Minibinder design against an Oncorhynchus telomere repeat-binding factor dimerisation domain

The target is a telomere repeat-binding factor dimerisation domain-containing protein from Oncorhynchus, possibly just one domain of the full protein. The site is a mostly helical, largely hydrophobic patch near the end of the chain, met by the first two helices of a 64-residue minibinder.

Target sequence: MEADPNNRTLIITSTTDGNVCFSDVTTVAKRWMIDFSFVSLCQFFKEGKFEEFNQTISTLETIIDGTPHLNTEQRQKRQICGFLARIMHGKHLDVSFDRDERLSPLMSAVGVWASQEETVADDTLFQHIANLLYVQSVAVCLEKGNCVLASSALKWLEEECEIPQVSNASAAHI

Starting binder sequence: GMSAKEKLAKKLVRRAIRAADKGNIKKAFKYLGKIFIVLQSDTDDDEYYEELDEEVQEIDAEAD

Modelled complex:
Amino acid sequence: MEADPNNRTLIITSTTDGNVCFSDVTTVAKRWMIDFSFVSLCQFFKEGKFEEFNQTISTLETIIDGTPHLNTEQRQKRQICGFLARIMHGKHLDVSFDRDERLSPLMSAVGVWASQEETVADDTLFQHIANLLYVQSVAVCLEKGNCVLASSALKWLEEECEIPQVSNASAAHI
Amino acid sequence: GMSAKEKLAKKLVRRAIRAADKGNIKKAFKYLGKIFIVLQSDTDDDEYYEELDEEVQEIDAEAD
Repeated sequence: MEADPNNRTLIITSTTDGNVCFSDVTTVAKRWMIDFSFVSLCQFFKEGKFEEFNQTISTLETIIDGTPHLNTEQRQKRQICGFLARIMHGKHLDVSFDRDERLSPLMSAVGVWASQEETVADDTLFQHIANLLYVQSVAVCLEKGNCVLASSALKWLEEECEIPQVSNASAAHI
Repeated sequence: GMSAKEKLAKKLVRRAIRAADKGNIKKAFKYLGKIFIVLQSDTDDDEYYEELDEEVQEIDAEAD
């Protein structure tokens, strides 16, 4: 039984054999490359493979630069990879992920995590990770003997914490 | 007013900043450890935070 001869109007966006254009193939290939890079990054992060992680980040950035429009899922994966990159570089206080060079990688990661508050359904998990990242950002500064940066990170916590110390304006100008 | 949790957290952060500004890394780490405990605590029990504050006072008394 052959298909209905009029079925072509029902498949306006569908293709017959050989009707796939090169741009469609390129789009699917880029999706697969982004997805593979994302899975690889997560695996290298889990295994602590710093060099392999950094090489894969470079590859992913190249693919993204050649992709003018990322869909919502791809943008989320890009954000996750950027977050993981900040954590992977967490002990490298001389690396900056922001224009503000006063932000260590882990301080930058706190900010990225905070921007995801509405995305993370588990409020307890969200807060636990935020607390861990923040405390670790200060701890790394102290471990490296960088007391100036440690003090800066602690002052940033004062401002970002919902504890009334930030809302107690009388503490301004110390 | 402020809860006992909030009062202790603010005290700890200020103590940690002061220790870091003086270059006293050891004290700064001790205060940071208490900050983490307070941030992770789920209780509103004022007595719990008052007992933690006693431990903070011991850190305060350590020589620089």

None of these binders has been made or assayed, and all structures and binding effects are computed.

In the starting model, binder helix 1 lies along target S151, L154, K155 and E158. Helix 2 covers target V135, V138, A139, L142, E143 and C147, and its far end reaches H128, N131 and L132. Substitutions are always in the binder, and residues numbered above 100 are always the target's. Each mutant is built from the best design so far and compared with it.

Mutant 1 makes A28G and L32M in helix 2, where A28 rests on target L142 and L32 on V135, V138 and A139. With these substitutions, the binder is predicted to grip the target far worse. It moves to a different surface, with M32 against the target's W32, M33 and F36, and G28 grazing the target's W32 and F36. Glycine removes a methyl group and tends to loosen a helix, while methionine changes the shape of a central contact, so either could unseat the binder.

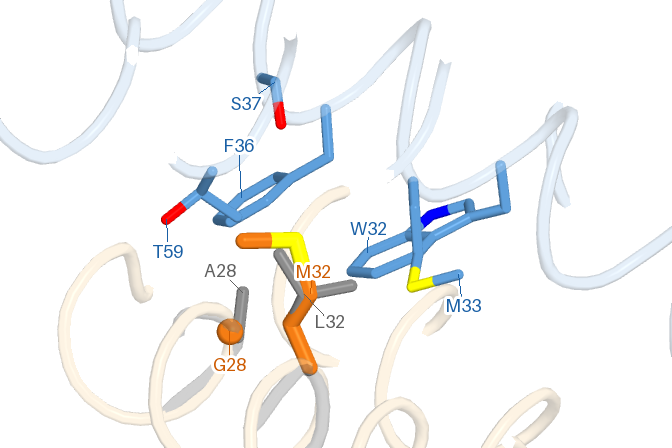
L32M and A28G near target W32, M33 and F36, with the old binder laid onto the new pose; old side chains are gray, new ones orange and target residues blue. Only one of the repeated predictions is pictured each time, with dashes for its possible hydrogen bonds; the discussion ignores those that don't recur across predictions.

Mutant 2 combines A9S, at a position with no steady target contact, and A28K, at the alanine against L142. For this variant, the predicted strength of binding shrinks sharply, and the model finds no reliable placement for the binder. A long, charged lysine probably suits that hydrophobic contact poorly, though the serine may contribute.

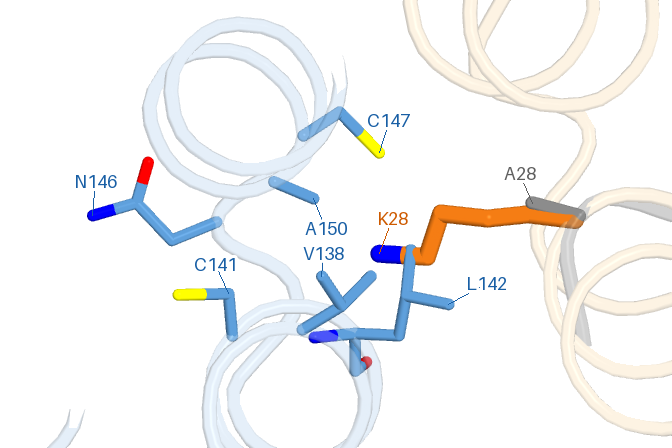
A28K laid onto the earlier design's pose, near target V138, L142 and C147.

Mutant 3 changes two alanines of helix 1 with A16Y and A20N. A16 touches target L154, and A20 touches S151. Edited this way, the binder is expected to bind much less strongly, and its position on the target becomes uncertain. Alanines let helices approach closely, and either larger side chain could hold them apart.

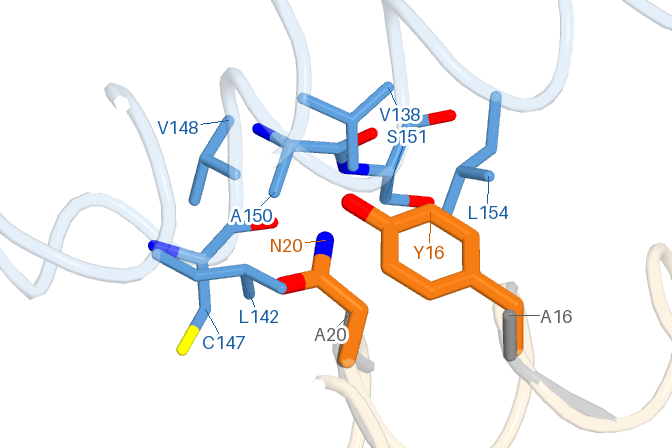
A16Y and A20N laid onto the earlier design's pose, near target L142, S151 and L154.

Mutant 4 carries A20N, D21K and L39P. A20 sits against target S151, D21 hydrogen-bonds to that serine, and L39 both touches N131 and hydrogen-bonds to it through the backbone. If these substitutions are made, binding is predicted to be far poorer, with no dependable pose. Asparagine may crowd the interface, lysine puts a positive charge near target K155, and proline can distort helix 2. Their effects cannot be separated.

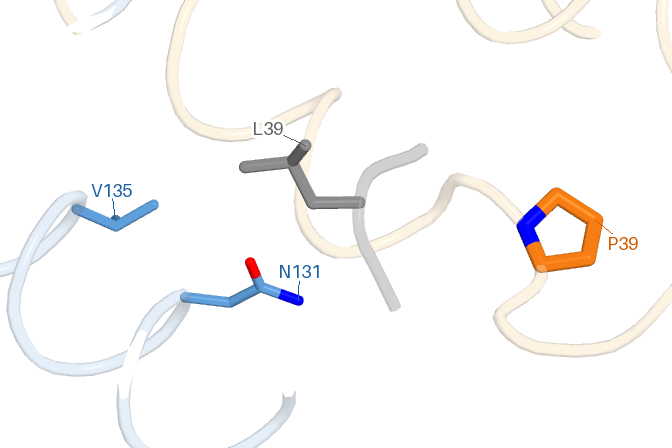
L39P laid onto the earlier design's pose, near target N131 and V135.

Mutant 5 pairs I17Y with L32M. I17 lies against target L154 and K155, and L32 against V135, V138 and A139. With this pair, the binder grips the target far worse in the prediction and settles in no clear orientation. Both new residues can make hydrophobic contacts, so shape may matter as much as hydrophobicity. L32M has now appeared in two large losses, though never alone.

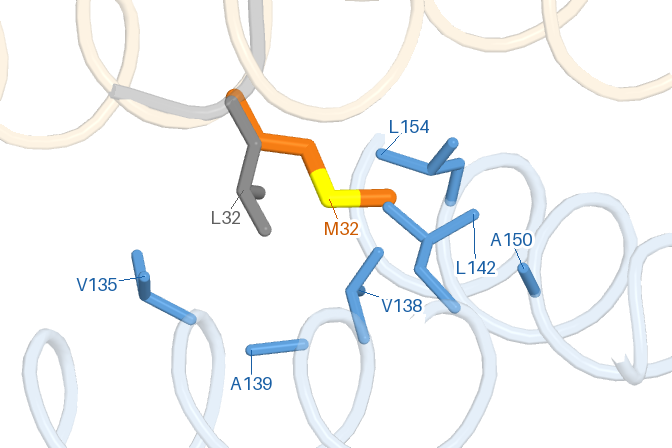
L32M laid onto the earlier design's pose, near target V135, V138 and A139.

Mutant 6 introduces K10Y, where the lysine has no consistent target partner, and A20I, at the alanine beside S151. For this variant, the computed strength of binding falls steeply, and no trustworthy complex emerges. The branched isoleucine is the likelier cause, since it adds bulk right at the interface.

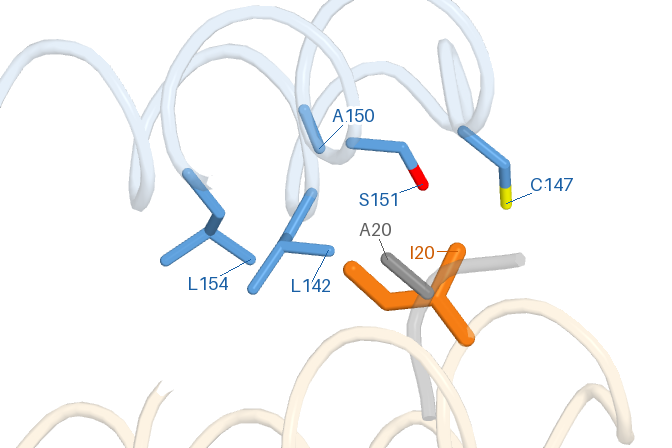
A20I near target L142, C147, S151 and L154.

Mutant 7 makes M2F and A20F. M2 is in the opening loop and makes no lasting target contact, while A20 meets S151. So edited, the binder is predicted to bind much less strongly and cannot be placed with confidence. Polar, branched and aromatic replacements for A20 have all accompanied large losses, which suggests a shortage of room.

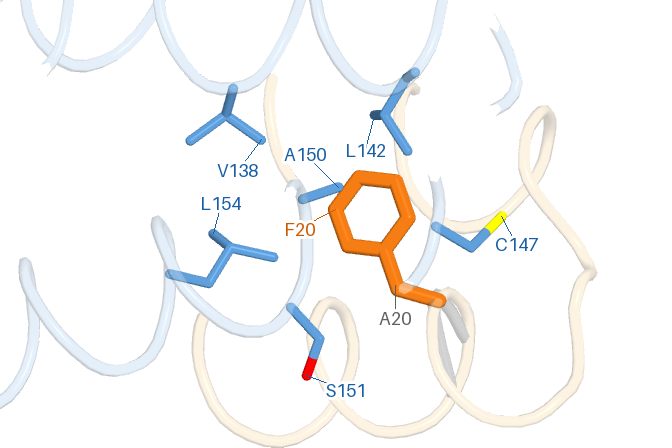
A20F laid onto the earlier design's pose, near target L142, C147, S151 and L154.

Mutant 8 combines A16E, A28S and F29K. A16 touches target L154, A28 touches L142, and F29 spreads over A139, L142 and E143. If all three are made, binding is expected to be far poorer, and the pose is left unresolved. Although lysine could in principle pair with E143, putting polar or charged groups at all these hydrophobic contacts probably costs too much.

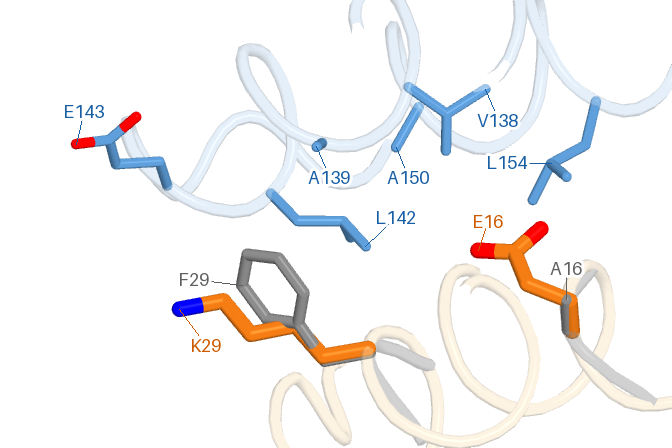
F29K and A16E laid onto the earlier design's pose, near target A139, L142, E143 and L154.

Mutant 9 lengthens two side chains of helix 1 with V13I and D21E. V13 lies against target E158, and D21 hydrogen-bonds to S151. With these substitutions, the binder is predicted to grip the target better. I13 keeps the contact with E158, while E21 trades the hydrogen bond for a salt bridge with K155. The longer reach of glutamate or the extra packing surface of isoleucine could account for the gain. Both are carried forward in the new best design so far.

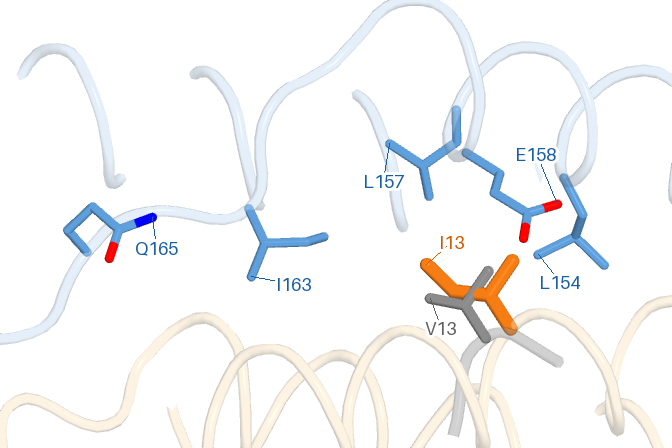
V13I near target L154, L157 and E158.

Mutant 10 makes A16T, at the alanine against target L154, and Y49V, at a helix 3 position with no regular target contact. For this variant, the modelled strength of binding drops a long way, and no convincing pose remains. Even threonine may be too large at 16, but losing the tyrosine could also disturb the binder's own fold.

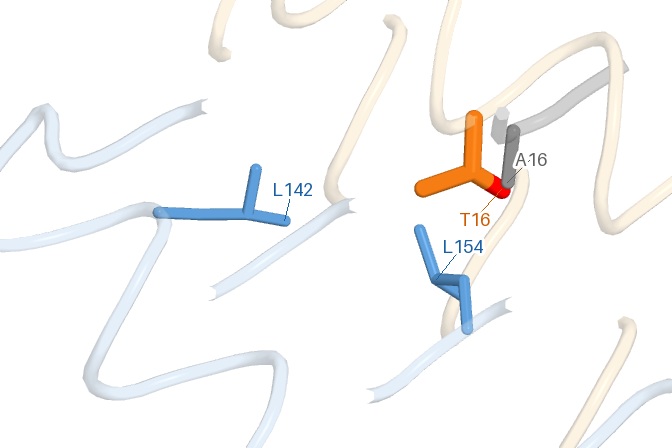
A16T near target L142 and L154.

Mutant 11 carries I13V, L32V and L39R. I13 touches target E158, and L32 covers V135, V138 and A139. L39 has its backbone hydrogen bond to N131 and lies against both N131 and I163. Edited this way, the binder is expected to bind much less strongly and has no well-defined placement. Valine at 13 was compatible with the starting pose, so suspicion falls on the shortened side chain at 32 and the new charge at 39.

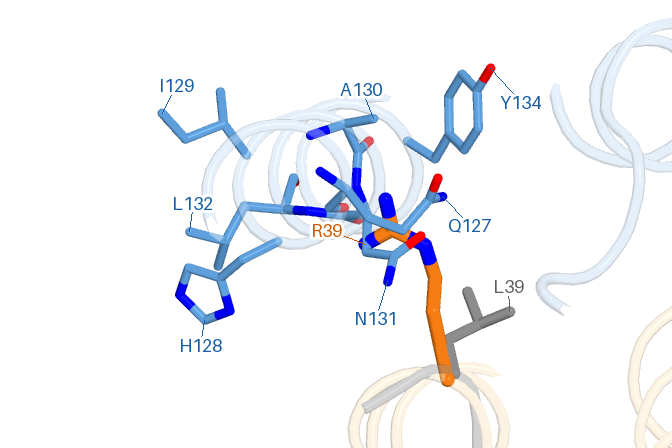
L39R laid onto the earlier design's pose, near target H128, N131 and Y134.

Mutant 12 pairs K5R with A16L. K5 only brushes target P164, while A16 sits against L154. If these substitutions are made, predicted binding is far poorer, and the model cannot settle on a complex. K5R is a conservative change at the periphery, so crowding by leucine is the more plausible cause. Greater hydrophobicity does not appear to make up for extra size at 16.

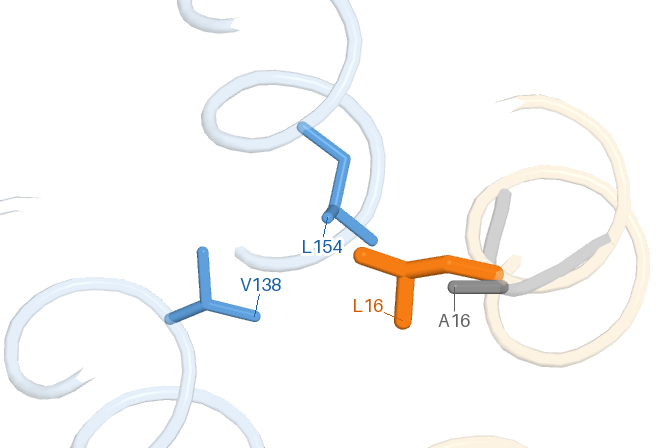
A16L laid onto the earlier design's pose, near target V138 and L154.

Mutant 13 makes E21D and F29M. E21 forms the salt bridge with target K155, and F29 covers A139, L142 and E143. With this pair, the binder is computed to grip the target better. D21 regains the hydrogen bond to S151, and M29 lies against L142 and E143 without the A139 contact. Flexible methionine may fit this spot more easily than a rigid ring, though its effect is not isolated. The salt bridge is evidently dispensable in this model. Both substitutions are kept, leaving the best design so far with V13I and F29M relative to the start.

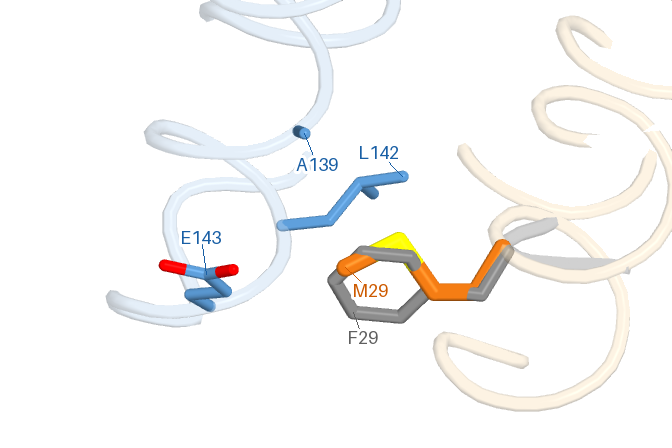
F29M near target A139, L142 and E143.

Mutant 14 places two isoleucines in helix 2 with L32I and F36I. L32 contacts target V135, V138 and A139, and F36 contacts L132 and V135. For this variant, the predicted strength of binding shrinks greatly, and no credible pose is found. Isoleucine is the same size as leucine but branches closer to the backbone. Together with the methionine and valine mutants, this suggests that position 32 needs leucine's particular shape, although F36I may share the blame.

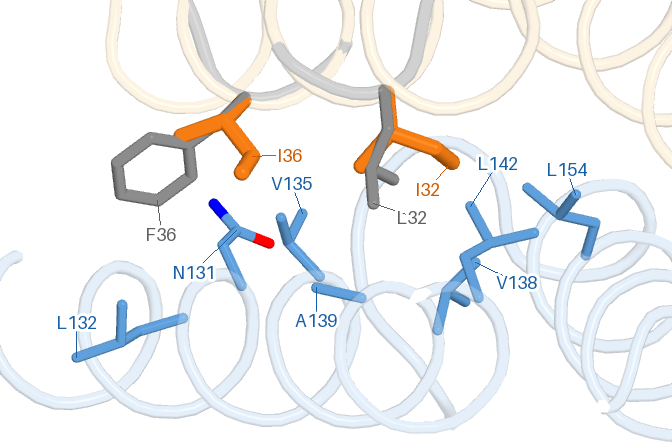
L32I and F36I laid onto the earlier design's pose, near target L132, V135, V138 and A139.

Mutant 15 combines I13A, K30R and F36D. In the best design so far, I13 touches target L157 and E158, K30 has no steady target contact, and F36 lies on L132 and V135. So edited, the binder is predicted to bind more strongly. A13 keeps both partners, R30 still has none, and D36 touches only V135. Elsewhere in the binder, R14 now meets E158 and I35 meets L157, while A20 loses S151. The smaller side chains may let the helices settle slightly differently, but the contacts do not show which substitution helps. All three are carried forward.

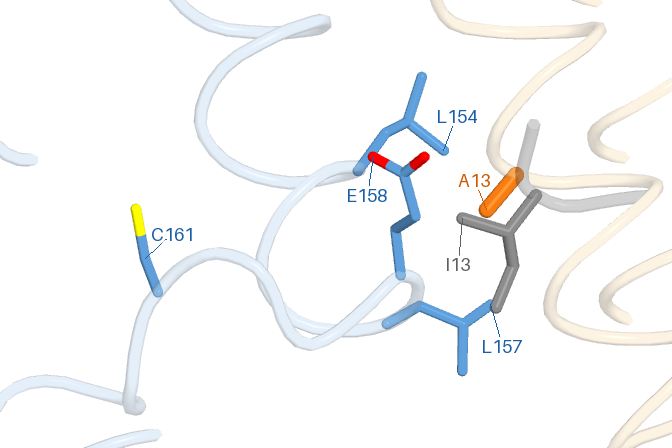
I13A near target L154, L157 and E158.

Mutant 16 makes A16I, D21S and A28V. The alanines touch target L154 and L142 respectively, and D21 hydrogen-bonds to S151. If these substitutions are made, binding is expected to be far poorer, with the binder's position in doubt. Branched side chains probably crowd the close approach to the two target leucines, and serine may not reproduce the aspartate's hydrogen bond.

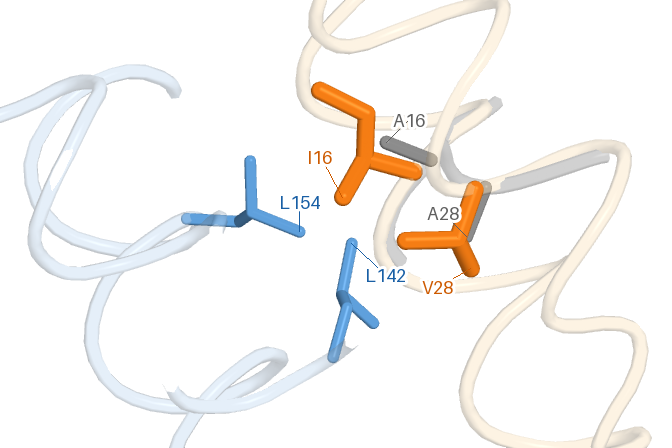
A16I and A28V laid onto the earlier design's pose, near target L142 and L154.

Mutant 17 pairs R14E with A20S. R14 lies against target E158, and A20 now only skims L142 and C147. With these substitutions, the binder is predicted to grip the target far worse, and no reliable pose survives. R14E sets a negative charge beside E158, where repulsion is plausible. Serine adds little bulk, but its hydroxyl may be unwelcome in a tight, largely nonpolar space.

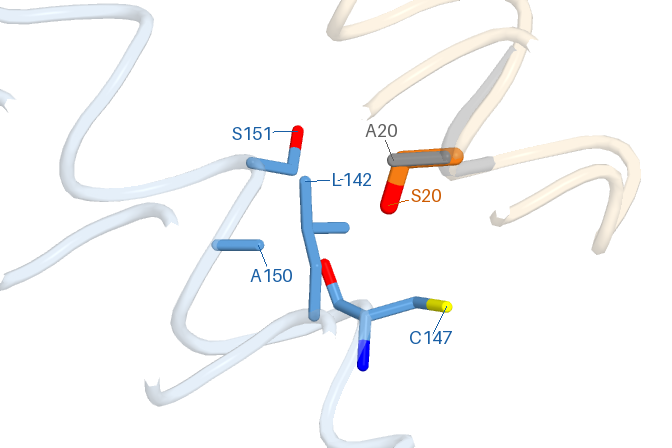
A20S laid onto the earlier design's pose, near target L142, C147 and S151.

Mutant 18 makes D36N and L39Y. D36 touches target V135, and L39 meets N131 through both packing and a backbone hydrogen bond. For this variant, the computed strength of binding shrinks, though less drastically than in the other losses. N36 still touches V135. Y39 spreads across N131, Y134, V135 and L157, but the backbone hydrogen bond is gone. The ring may displace this end of helix 2, and removing the charge at 36 could also matter. A broader contact does not guarantee a better design.

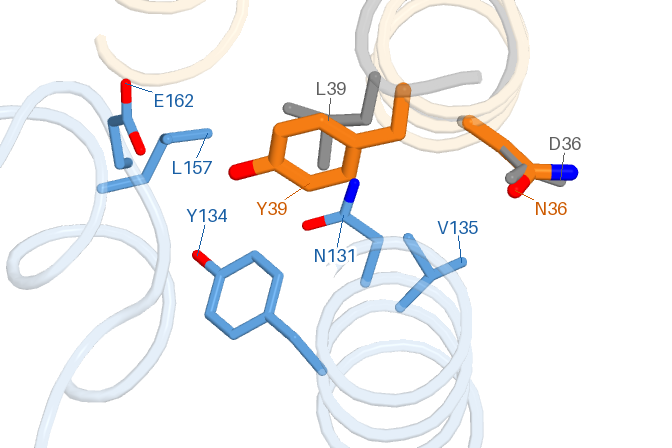
L39Y and D36N near target N131, Y134, V135 and L157.

The best design overall is mutant 15, which differs from the start by V13A, F29M, K30R and F36D. It is predicted to bind far better than the starting design, and its interface is modelled with confidence.

Final binder sequence: GMSAKEKLAKKLARRAIRAADKGNIKKAMRYLGKIDIVLQSDTDDDEYYEELDEEVQEIDAEAD

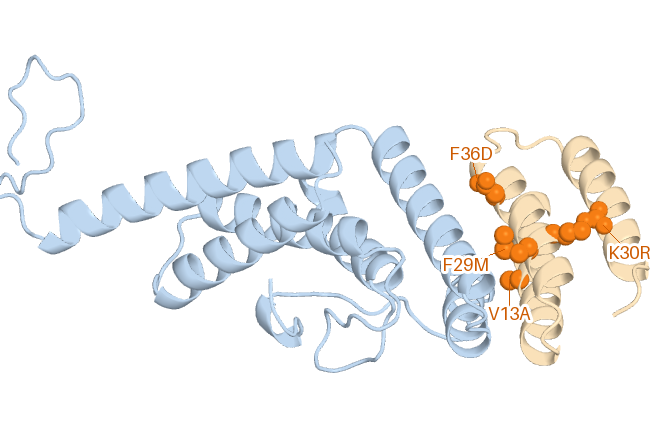
The whole final complex, with the target pale blue, the binder pale orange and the side chains that differ from the start shown as orange spheres.

The predictions favor a close fit of two helices over the target's hydrophobic patch, with leucine at binder position 32 on V135, V138 and A139, and alanines at 16, 20 and 28. A16 faces target L154, while A28 faces L142. Every mutant that changes one of these four positions suffers a large predicted loss. Each also carries other substitutions, so the evidence lies in the repeated pattern.

Around that center, the favored design has hydrophobic side chains: binder I17 on L154, K155 and E158, I25 on L142 and C147, M29 on L142, and I35 on L157. Positions 25 and 35 were never varied. At the edges, the predictions favor an acidic residue at 21, either aspartate for S151 or glutamate for K155, along with arginine at 14 beside E158 and leucine at 39 with its backbone hydrogen bond to N131. Positions 13 and 36 have more latitude, accepting alanine and aspartate in place of larger hydrophobic residues.

The changes to avoid, on these predictions, are added bulk or polarity at the three alanines, glycine at 28, a reshaped side chain at 32 and, more tentatively, an acid at 14, lysine at 29, or proline, arginine or tyrosine at 39.